# Side-chain replacements in a minibinder against FliS

Binding a helical protein means covering its nonpolar patches while leaving nearby charged and hydroxyl groups with partners or access to water. Here that problem was posed by the flagellar biosynthesis protein FliS from an unclassified Paracoccaceae bacterium. All structures and binding effects described here are computational predictions, not measurements.

FliS sequence: MKNKFAALHYKKTEKIDVPSSDDAQSILIKCYDELLKSIKSFQDNIVPNTDNLRKKSNSFSKALTIIYTLQSSIDFEKDLNIAKNLFQIYEFTRMALINEFKSCHVEKSLLAASALQEIRDTWRQIS

Starting binder: NISKSFIEIFIEFLFKNRKNFPSLRKYVRKKISKDIEDLDDELKERILKEIDKTAEEIKKILQ

Modelled complex:
């Protein structure tokens, strides 16, 4: 009974002009999904040919754009440990993609994608 | 082992970036241009051109 009443009360007070944490979570997960899809497309097209080079360069551009967007969203003043960990993961991913674009060989971006997927899955479980 | 504070960090900044998206696009273009400066010009142009398409997709996600 108490939990039901509290939930109804929170809904009333939370809905005016401030996006819910569920909306923010959904937006962030969608950004991660797009990043993971672009990394996979990049990896699938890593060895260039006439058609694959366009797919490789487009997915590379998309992945880096999303990475820089997410990286620029880090607020080092609010939680330094989480902020440092995110920054390191984004830098690892960026460097892996840049190096593999040139080498035409998938390597560290597999580890990067795994780490990003773990972060996305964790956020999906948080309400 | 990511926590609720992780989401809270991004909530405030995602809404800041919504208002400042034109500046973010310019920033991203500058950073990527430096990352790819040693690639040939045709490839650089393709990569930089795709930024605008991706930025529109992100803008839709943030709405």
């Amino acid at each position: 009974m108490k939990n039901k009443f509290a939930a109804l009360h929170y809904k009333k007070t939370e809905k005016i002009d401030v996006p819910s944490s569920d909306d923010a979570q959904s937006i962030l997960i969608k950004c991660y999904d797009e990043l993971l899809k672009s990394i996979k497309s990049f990896q699938d097209n890593i060895v260039p040919n006439t058609d694959n080079l366009r797919k490789k360069s487009n997915s590379f551009s998309k992945a880096l754009t999303i990475i820089y967007t997410l990286q620029s969203s880090i607020d080092f003043e609010k939680d330094l440990n989480i902020a440092k960990n995110l920054f390191q993961i984004y830098e690892f991913t960026r460097m892996a993609l840049i190096n593999e674009f040139k080498s035409c060989h998938v390597e560290k971006s597999l580890l990067a994608a795994s780490a990003l997927q773990e972060i996305r899955d964790t956020w999906r479980q948080i309400s | 082992n990511i926590s609720k504070s992780f989401i809270e960090i991004f909530i405030e900044f995602l809404f800041k970036n919504r208002k400042n998206f034109p500046s973010l696009r310019k920033y991203v273009r500058k950073k990527i241009s430096k990352d790819i400066e040693d690639l040939d010009d045709e490839l650089k142009e393709r990569i930089l051109k795709e930024i605008d398409k991706t930025a529109e997709e992100i803008k839709k996600i943030l709405q």

The 63-residue binder had two helices joined by a loop. Its first helix ran from FliS Trp123 to FliS Tyr68, and its second returned past FliS Ser61 toward Lys30. Each candidate was made from the best design so far and compared with it. All replacements were in the binder, and target residues are marked FliS.

## Ile2 to Val, Ser5 to Thr, Lys31 to Glu

This candidate scored about level with the starting design and was not kept. Val2 touched FliS Ile82 instead of Trp123, while position 5 still had no steady partner. Glu31 lay against FliS Tyr68 as lysine had, suggesting that this contact did not depend on charge.

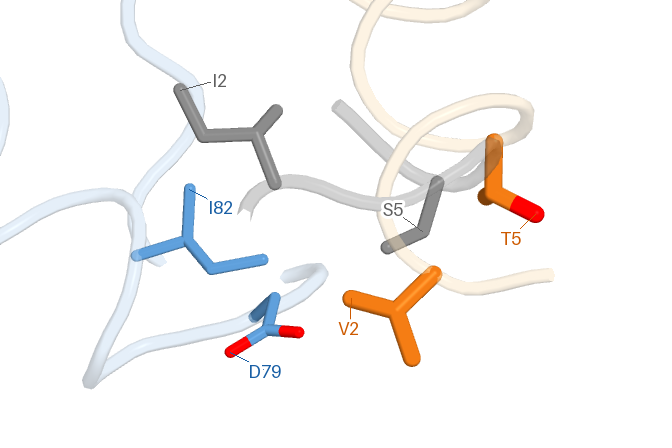
Ile2 to Val and Ser5 to Thr near FliS Asp79 and Ile82, with the old binder overlaid on the new pose, old side chains gray, new ones orange and target residues blue. Only one of the repeated predictions is pictured each time, with dashes for its possible hydrogen bonds; only those that persist from model to model count as bonds in the text.

## Ile9 to Leu, Glu12 to Lys, Leu62 to Lys

Predicted affinity decreased sharply, and the starting design stayed. Ile9 had rested on FliS Asp75 and Lys78, whereas none of the new side chains held a steady contact. Binder Phe13 also left FliS Ser72. The first helix may have been less well seated, though no single cause was isolated.

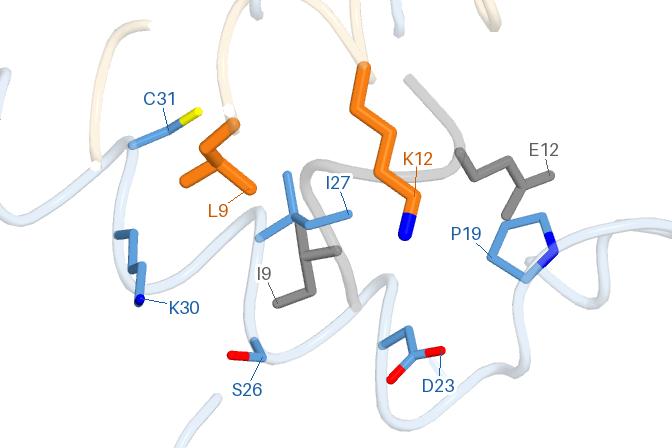
Ile9 to Leu and Glu12 to Lys, with the old binder overlaid on the new pose and FliS Pro19, Asp23, Ile27 and Lys30 drawn.

## Ile7 to Tyr, Lys16 to Ile, Lys31 to Gln, Ile51 to Val

The candidate outperformed the starting design in silico and became the best design so far. Ile7 had offered only nonpolar contact. Tyr7 lay against FliS Gln25, Leu28 and Trp123, and added hydrogen bonds to Gln25 and the Trp123 backbone.

Ile16 reached FliS His9, Tyr10 and Ile16, where lysine had found no steady partner. Gln31 stayed on FliS Tyr68, and the Val51 backbone formed a hydrogen bond to FliS Ser61. Added packing and hydrogen bonding plausibly both helped.

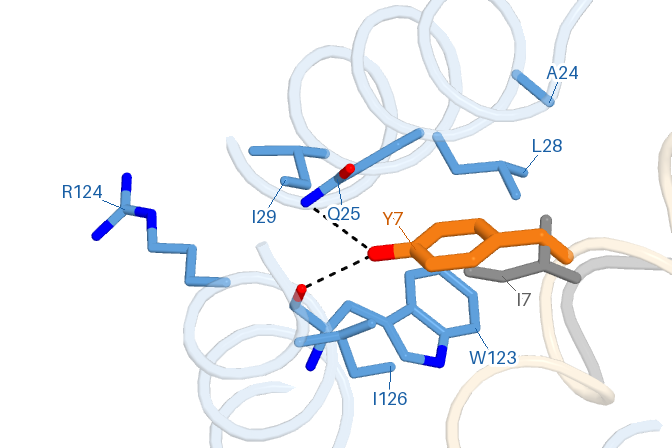
Ile7 to Tyr among FliS Gln25, Leu28, Trp123 and Ile126.

## Lys4 to Phe, Phe6 to Lys, Tyr7 to Val

These replacements were predicted to destabilize the complex and were dropped. Val7 touched FliS Trp123 and Ile126 but could not supply the tyrosine's hydrogen bonds. Lys6 gave up contact with FliS Trp123 and formed a salt bridge to Asp79, while Phe4 only grazed FliS Ile126. The new ion pair apparently did not offset the losses.

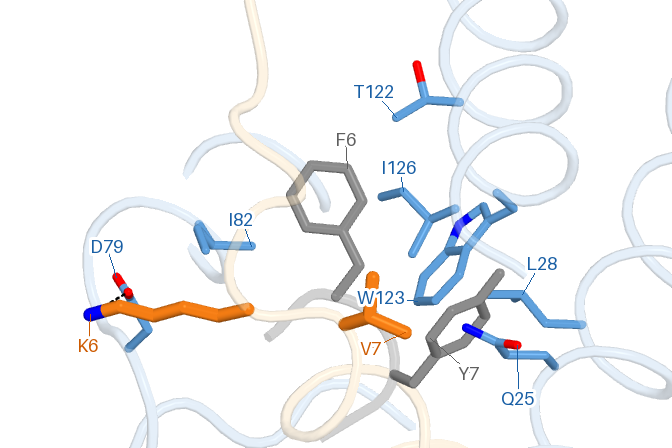
Tyr7 to Val and Phe6 to Lys near FliS Asp79, Ile82, Trp123 and Ile126.

## Ile11 to Leu, Glu50 to Ala, Ile61 to Leu

Predicted affinity was essentially unchanged, so the best design so far stood. Leu11 kept FliS Pro19 but lost Val18, and Ala50 kept FliS Asn58 but lost Ser61. Leu61 covered FliS Ile27 and Lys30 as isoleucine had. These sites appeared to tolerate modest changes in packing.

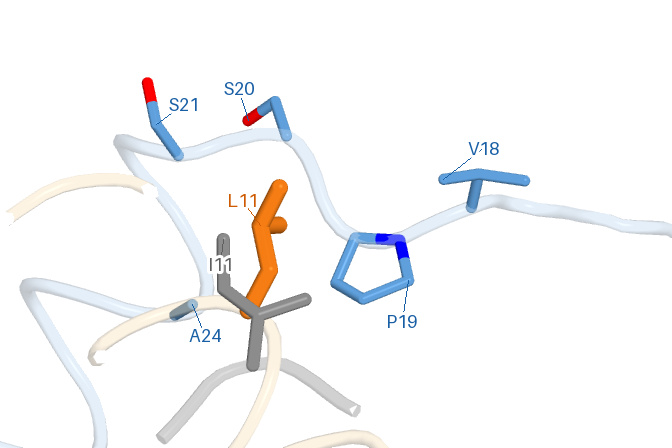
Ile11 to Leu beside FliS Val18, Pro19 and Ser21.

## Phe6 to Arg, Tyr7 to Trp, Phe13 to Leu, Leu39 to Val

This candidate scored far below the best design so far and was discarded. Arg6 paired with FliS Asp79 and left Trp123. Trp7 packed against FliS Leu28 and Trp123 without the tyrosine's hydrogen bonds. The smaller Leu13 lost FliS Ala6, and Val39 lost FliS Lys102. Several losses may have added up.

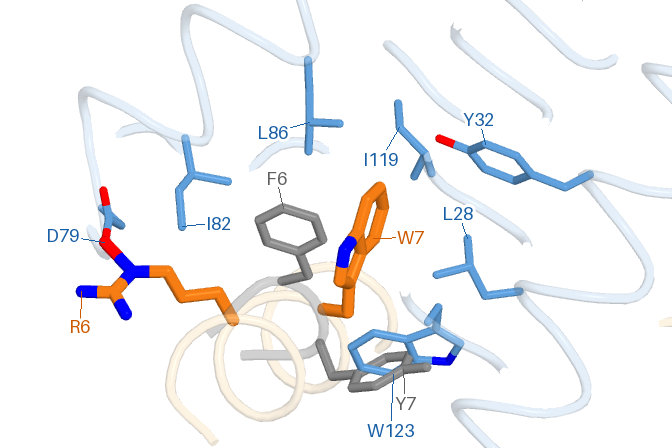
Tyr7 to Trp and Phe6 to Arg near FliS Leu28, Asp79, Ile82 and Trp123.

## Phe6 to Pro, Phe10 to Pro, Asp38 to Asn

The candidate underperformed in silico and was set aside. Phe10 had sat among FliS Leu28, Ile74, Leu86, Tyr90 and Trp123, but both prolines hardly reached the target, and the binder shifted. Proline lacks both an aromatic ring and the backbone NH used in helical hydrogen bonding, so packing and helix may each have suffered. In the loop, neutral Asn38 lost the salt bridge to FliS Lys102.

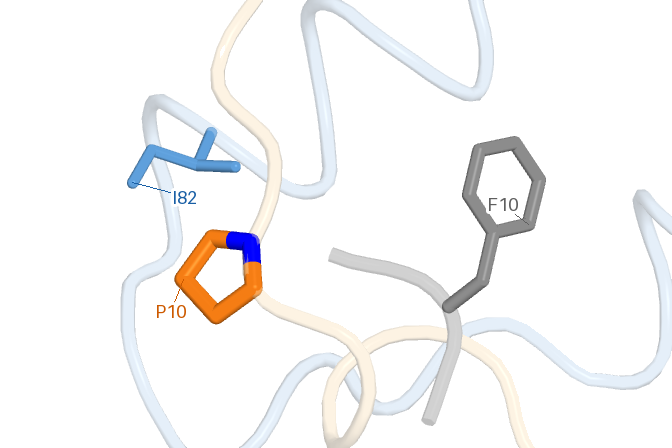
Phe10 to Pro near FliS Ile82, with the old binder overlaid on the new pose.

## Ile11 to Val, Asn17 to Leu, Arg46 to Gln

Predicted affinity increased, and all three replacements were carried forward. Val11 touched FliS Pro19 and Ser21 rather than Val18 and Pro19. Leu17 exchanged asparagine's hydrogen bonds to FliS Ser72 and Ser73 for packing against Thr69 and Ser73. In the second helix, Gln46 lay along FliS Arg54 and hydrogen-bonded to Ser57, both of which arginine had only brushed. Removing a positive charge there may have eased repulsion.

The pose also shifted: binder Phe10 gained FliS Ala24 and Gln25, while binder Tyr7 left FliS Gln25 and Trp123. The improvement could not be assigned to one replacement.

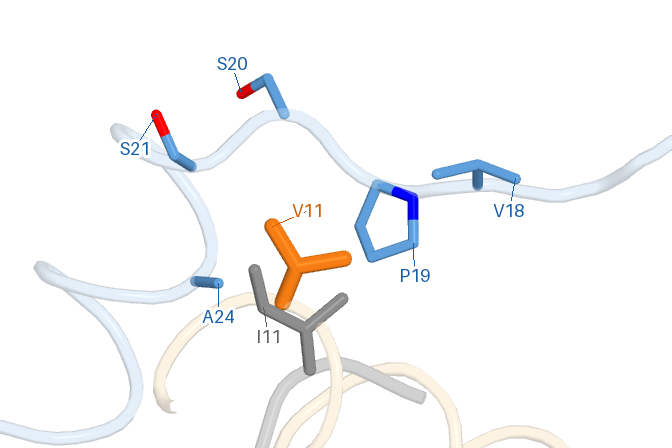
Ile11 to Val beside FliS Val18, Pro19 and Ser21.

## Phe15 to Trp, Leu17 to Tyr, Ile61 to Lys

A large drop in predicted affinity ruled this set out. Trp15 gained only glancing contacts, Tyr17 kept FliS Thr69 but lost Ser73, and Lys61 no longer packed against FliS Lys30. The binder moved, taking its Phe10 off FliS Ala24, Gln25 and Ile126. Bulk at position 17 or charge at 61 may have fitted poorly.

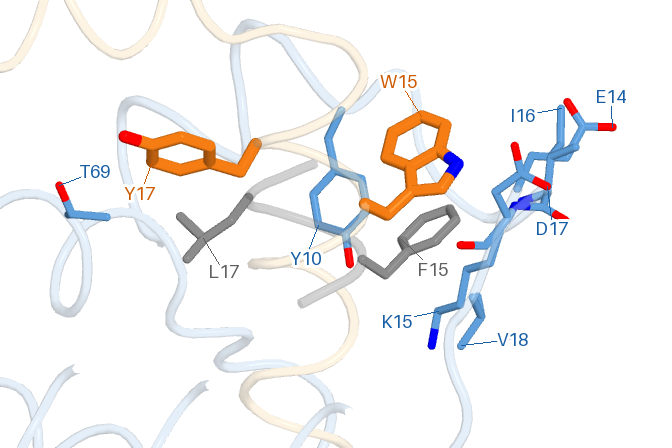
Phe15 to Trp and Leu17 to Tyr, with FliS Glu14, Lys15, Asp17 and Thr69.

## Ile9 to Pro, Leu24 to Ile, Glu50 to Gln

The candidate performed comparably in silico and was not adopted. Pro9 kept FliS Ile82 and added Asp79, while Ile24 and Gln50 retained their predecessors' partners. Binder Phe10 lost FliS Ala24, Gln25 and Ile126 here too, while gaining Leu86, so that loss alone need not lower predicted affinity.

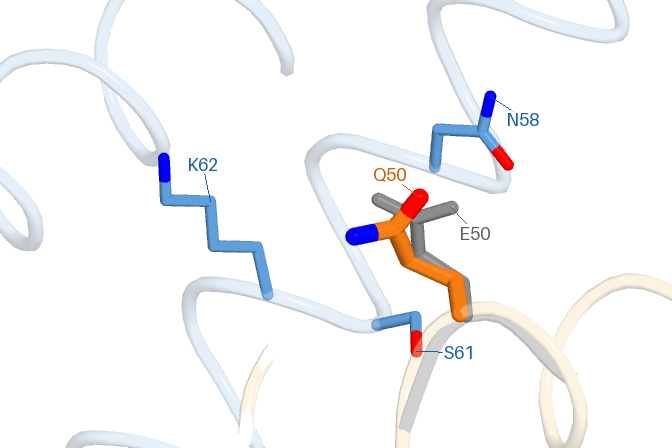
Glu50 to Gln beside FliS Asn58, Ser61 and Lys62.

## Phe6 to Gly, Glu12 to Thr, Val28 to Thr, Gln31 to Lys

Predicted stability of the complex barely moved, and the best design so far remained. Gly6 lost the ring's packing against FliS Trp123 and Ile126, while Thr12 removed a negative charge beside FliS Asp75. Thr28 and Lys31 stayed on FliS Tyr68, and binder Glu8 gained a salt bridge to FliS Lys78. Either Phe6 contributed little in this pose, or the electrostatic changes compensated.

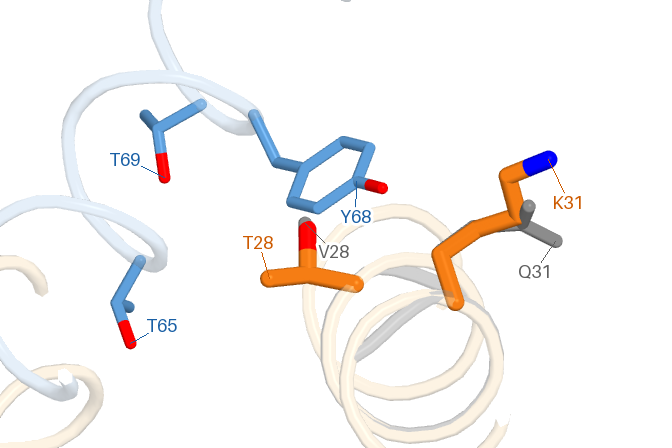
Val28 to Thr and Gln31 to Lys against FliS Thr65, Tyr68 and Thr69.

## Phe10 to Ile, Ile47 to Ser, Val51 to Leu

These replacements were predicted to destabilize the complex strongly and were rejected. Ile10 no longer reached FliS Gln25 or Ile126. Ser47 gained a hydrogen bond to FliS Ser57 but gave up packing on Phe60, and Leu51 lost the backbone hydrogen bond to FliS Ser61. Reduced nonpolar coverage by both helices was a plausible cause.

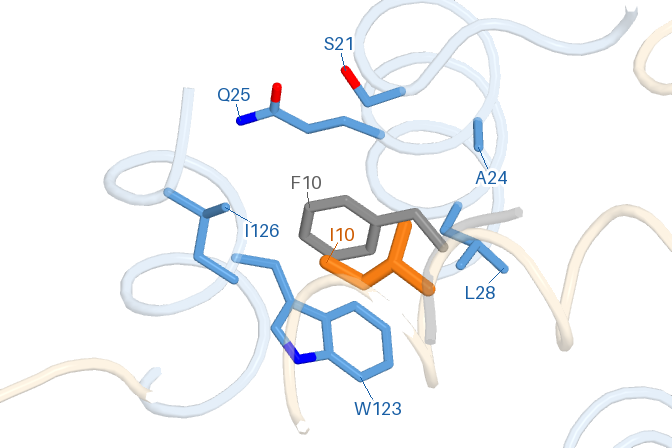
Phe10 to Ile among FliS Ala24, Gln25, Leu28, Trp123 and Ile126.

## Ile9 to Pro, Leu24 to Ile, Glu37 to Lys

This candidate scored on a par with the best design so far, which was retained. Pro9 again touched FliS Asp79 and Ile82, and Ile24 added FliS Phe5 to Thr69 and Ser72. Loop position 37 had no steady partner with either charge. The pose shifted, but binder Phe10 found other nonpolar partners in FliS Leu86 and Ile119.

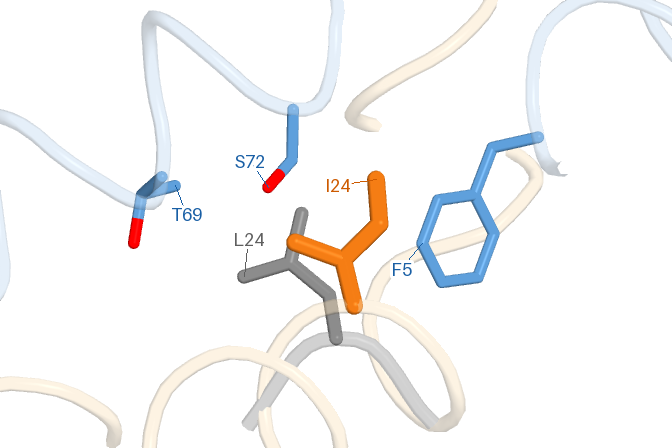
Leu24 to Ile with FliS Phe5, Thr69 and Ser72.

## Phe10 to Tyr, Thr54 to Asp, Ile61 to Phe

The candidate underperformed markedly in silico and went no further. In a shifted pose, Tyr10 hydrogen-bonded to FliS Tyr90, Asp54 hydrogen-bonded to FliS Ser61 and the Lys62 backbone, and Phe61 added FliS Glu34. Binder Ile47 lost its packing on FliS Ser61. The new hydrogen bonds may not have repaid the cost of removing water from these polar groups.

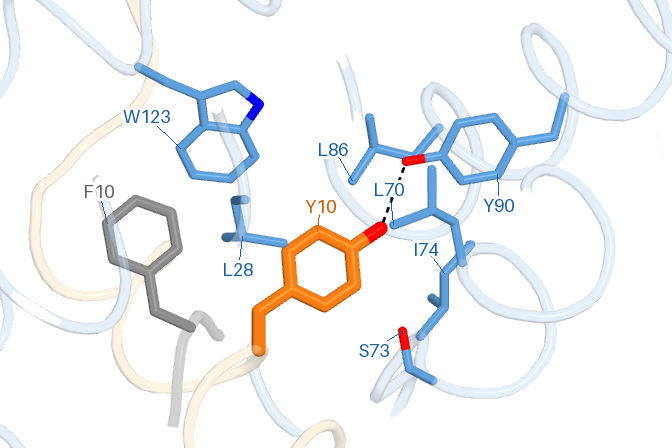
Phe10 to Tyr among FliS Leu28, Leu86, Tyr90 and Trp123, with the old binder overlaid on the new pose.

## Ile9 to Val, Glu12 to Arg, Gln31 to Leu

No clear change in predicted affinity followed, and the set was not kept. Val9 stayed on FliS Ile82, and Leu31 added FliS Met1 to Tyr68. Arg12 turned the like-charge pairing with FliS Asp75 into a salt bridge and hydrogen-bonded to FliS Tyr10. The contacts did not explain the lack of gain.

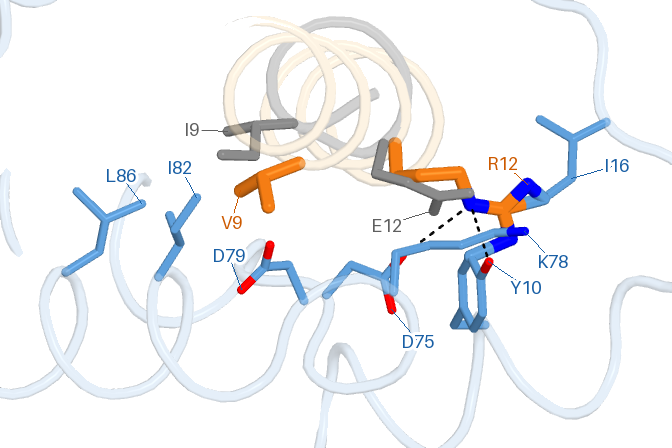
Glu12 to Arg and Ile9 to Val near FliS Tyr10, Asp75 and Ile82.

## Glu12 to Asp, Leu14 to Arg, Gln46 to Asn

This candidate scored below the best design so far and was dropped. Asp12 gained a salt bridge to FliS Lys78 but remained near Asp75. Arg14 lost FliS Ala24 and brought charge to the nonpolar patch at Pro19 and Ile27, probably a poor match. The shorter Asn46 lost the hydrogen bond to FliS Ser57.

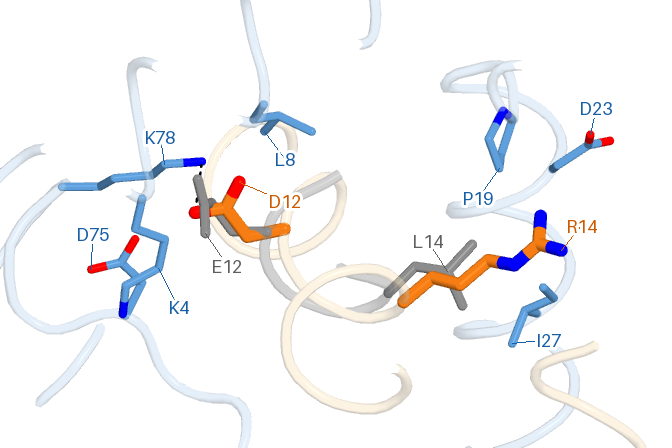
Leu14 to Arg and Glu12 to Asp with FliS Pro19, Ile27, Asp75 and Lys78.

## Phe6 to Ser, Phe13 to Leu, Leu17 to Lys, Asp38 to Glu

Predicted affinity decreased steeply, and these replacements were discarded. The pose shifted, and Ser6 left FliS Trp123 and Ile126. Phe13 had covered FliS Ile27, Leu28, Leu70 and Ser73, whereas Leu13 touched only Asp75. Lys17 lost FliS Thr69 but hydrogen-bonded to the Ser72 backbone. Glu38 preserved the salt bridge to FliS Lys102, which pointed to lost packing in the first helix as the likelier cause.

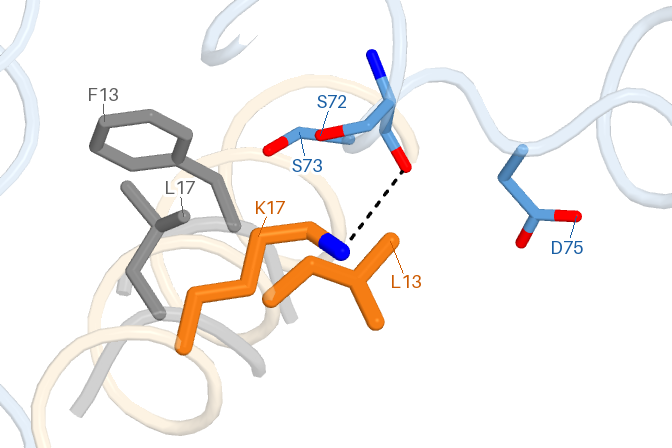
Phe13 to Leu and Leu17 to Lys near FliS Ser72, Ser73 and Asp75, with the old binder overlaid on the new pose.

## The final design and the preferences of the site

The best design overall carried Ile7 to Tyr, Ile11 to Val, Lys16 to Ile, Asn17 to Leu, Lys31 to Gln, Arg46 to Gln and Ile51 to Val. It scored far above the starting design, with a confidently predicted interface.

Final binder: NISKSFYEIFVEFLFILRKNFPSLRKYVRKQISKDIEDLDDELKEQILKEVDKTAEEIKKILQ

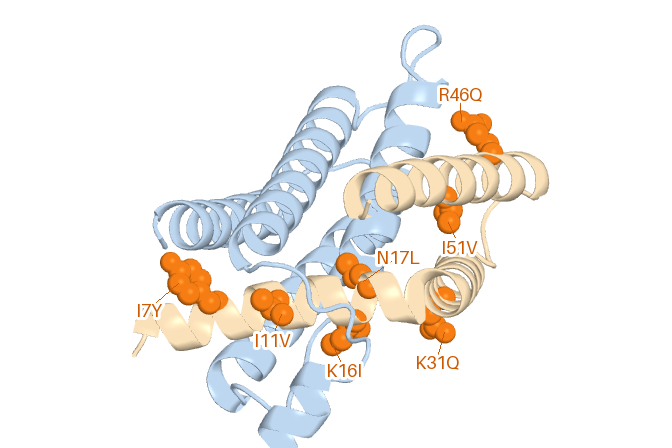
The final complex, with FliS pale blue, the binder pale orange and side chains that differ from the start as orange spheres.

Because replacements came in groups, preferences at single positions remained inferences. The predictions favored phenylalanine at binder positions 10 and 13, covering the nonpolar surface around FliS Leu28, Leu70 and Trp123. Every candidate that replaced either ring underperformed. They also favored Tyr7, finally hydrogen-bonded to the FliS Ser127 backbone, and aliphatic side chains at 11, 14, 16 and 17.

Along the second helix, the predictions favored neutral Gln46 beside FliS Arg54 and Ser57, Ile47 on FliS Phe60, Val51 by FliS Ser61, and isoleucine or leucine at 61. Binder Asp35, Asp38 and Glu57 paired with FliS Arg94, Lys102 and Lys62, respectively, although only Asp38 was varied. Binder positions 31, 37 and 50 tolerated changes of charge.

The predictions argued against shrinking the central aromatic side chains, putting charge at 14, 17 or 61, and trading nonpolar packing for an extra hydrogen bond or salt bridge.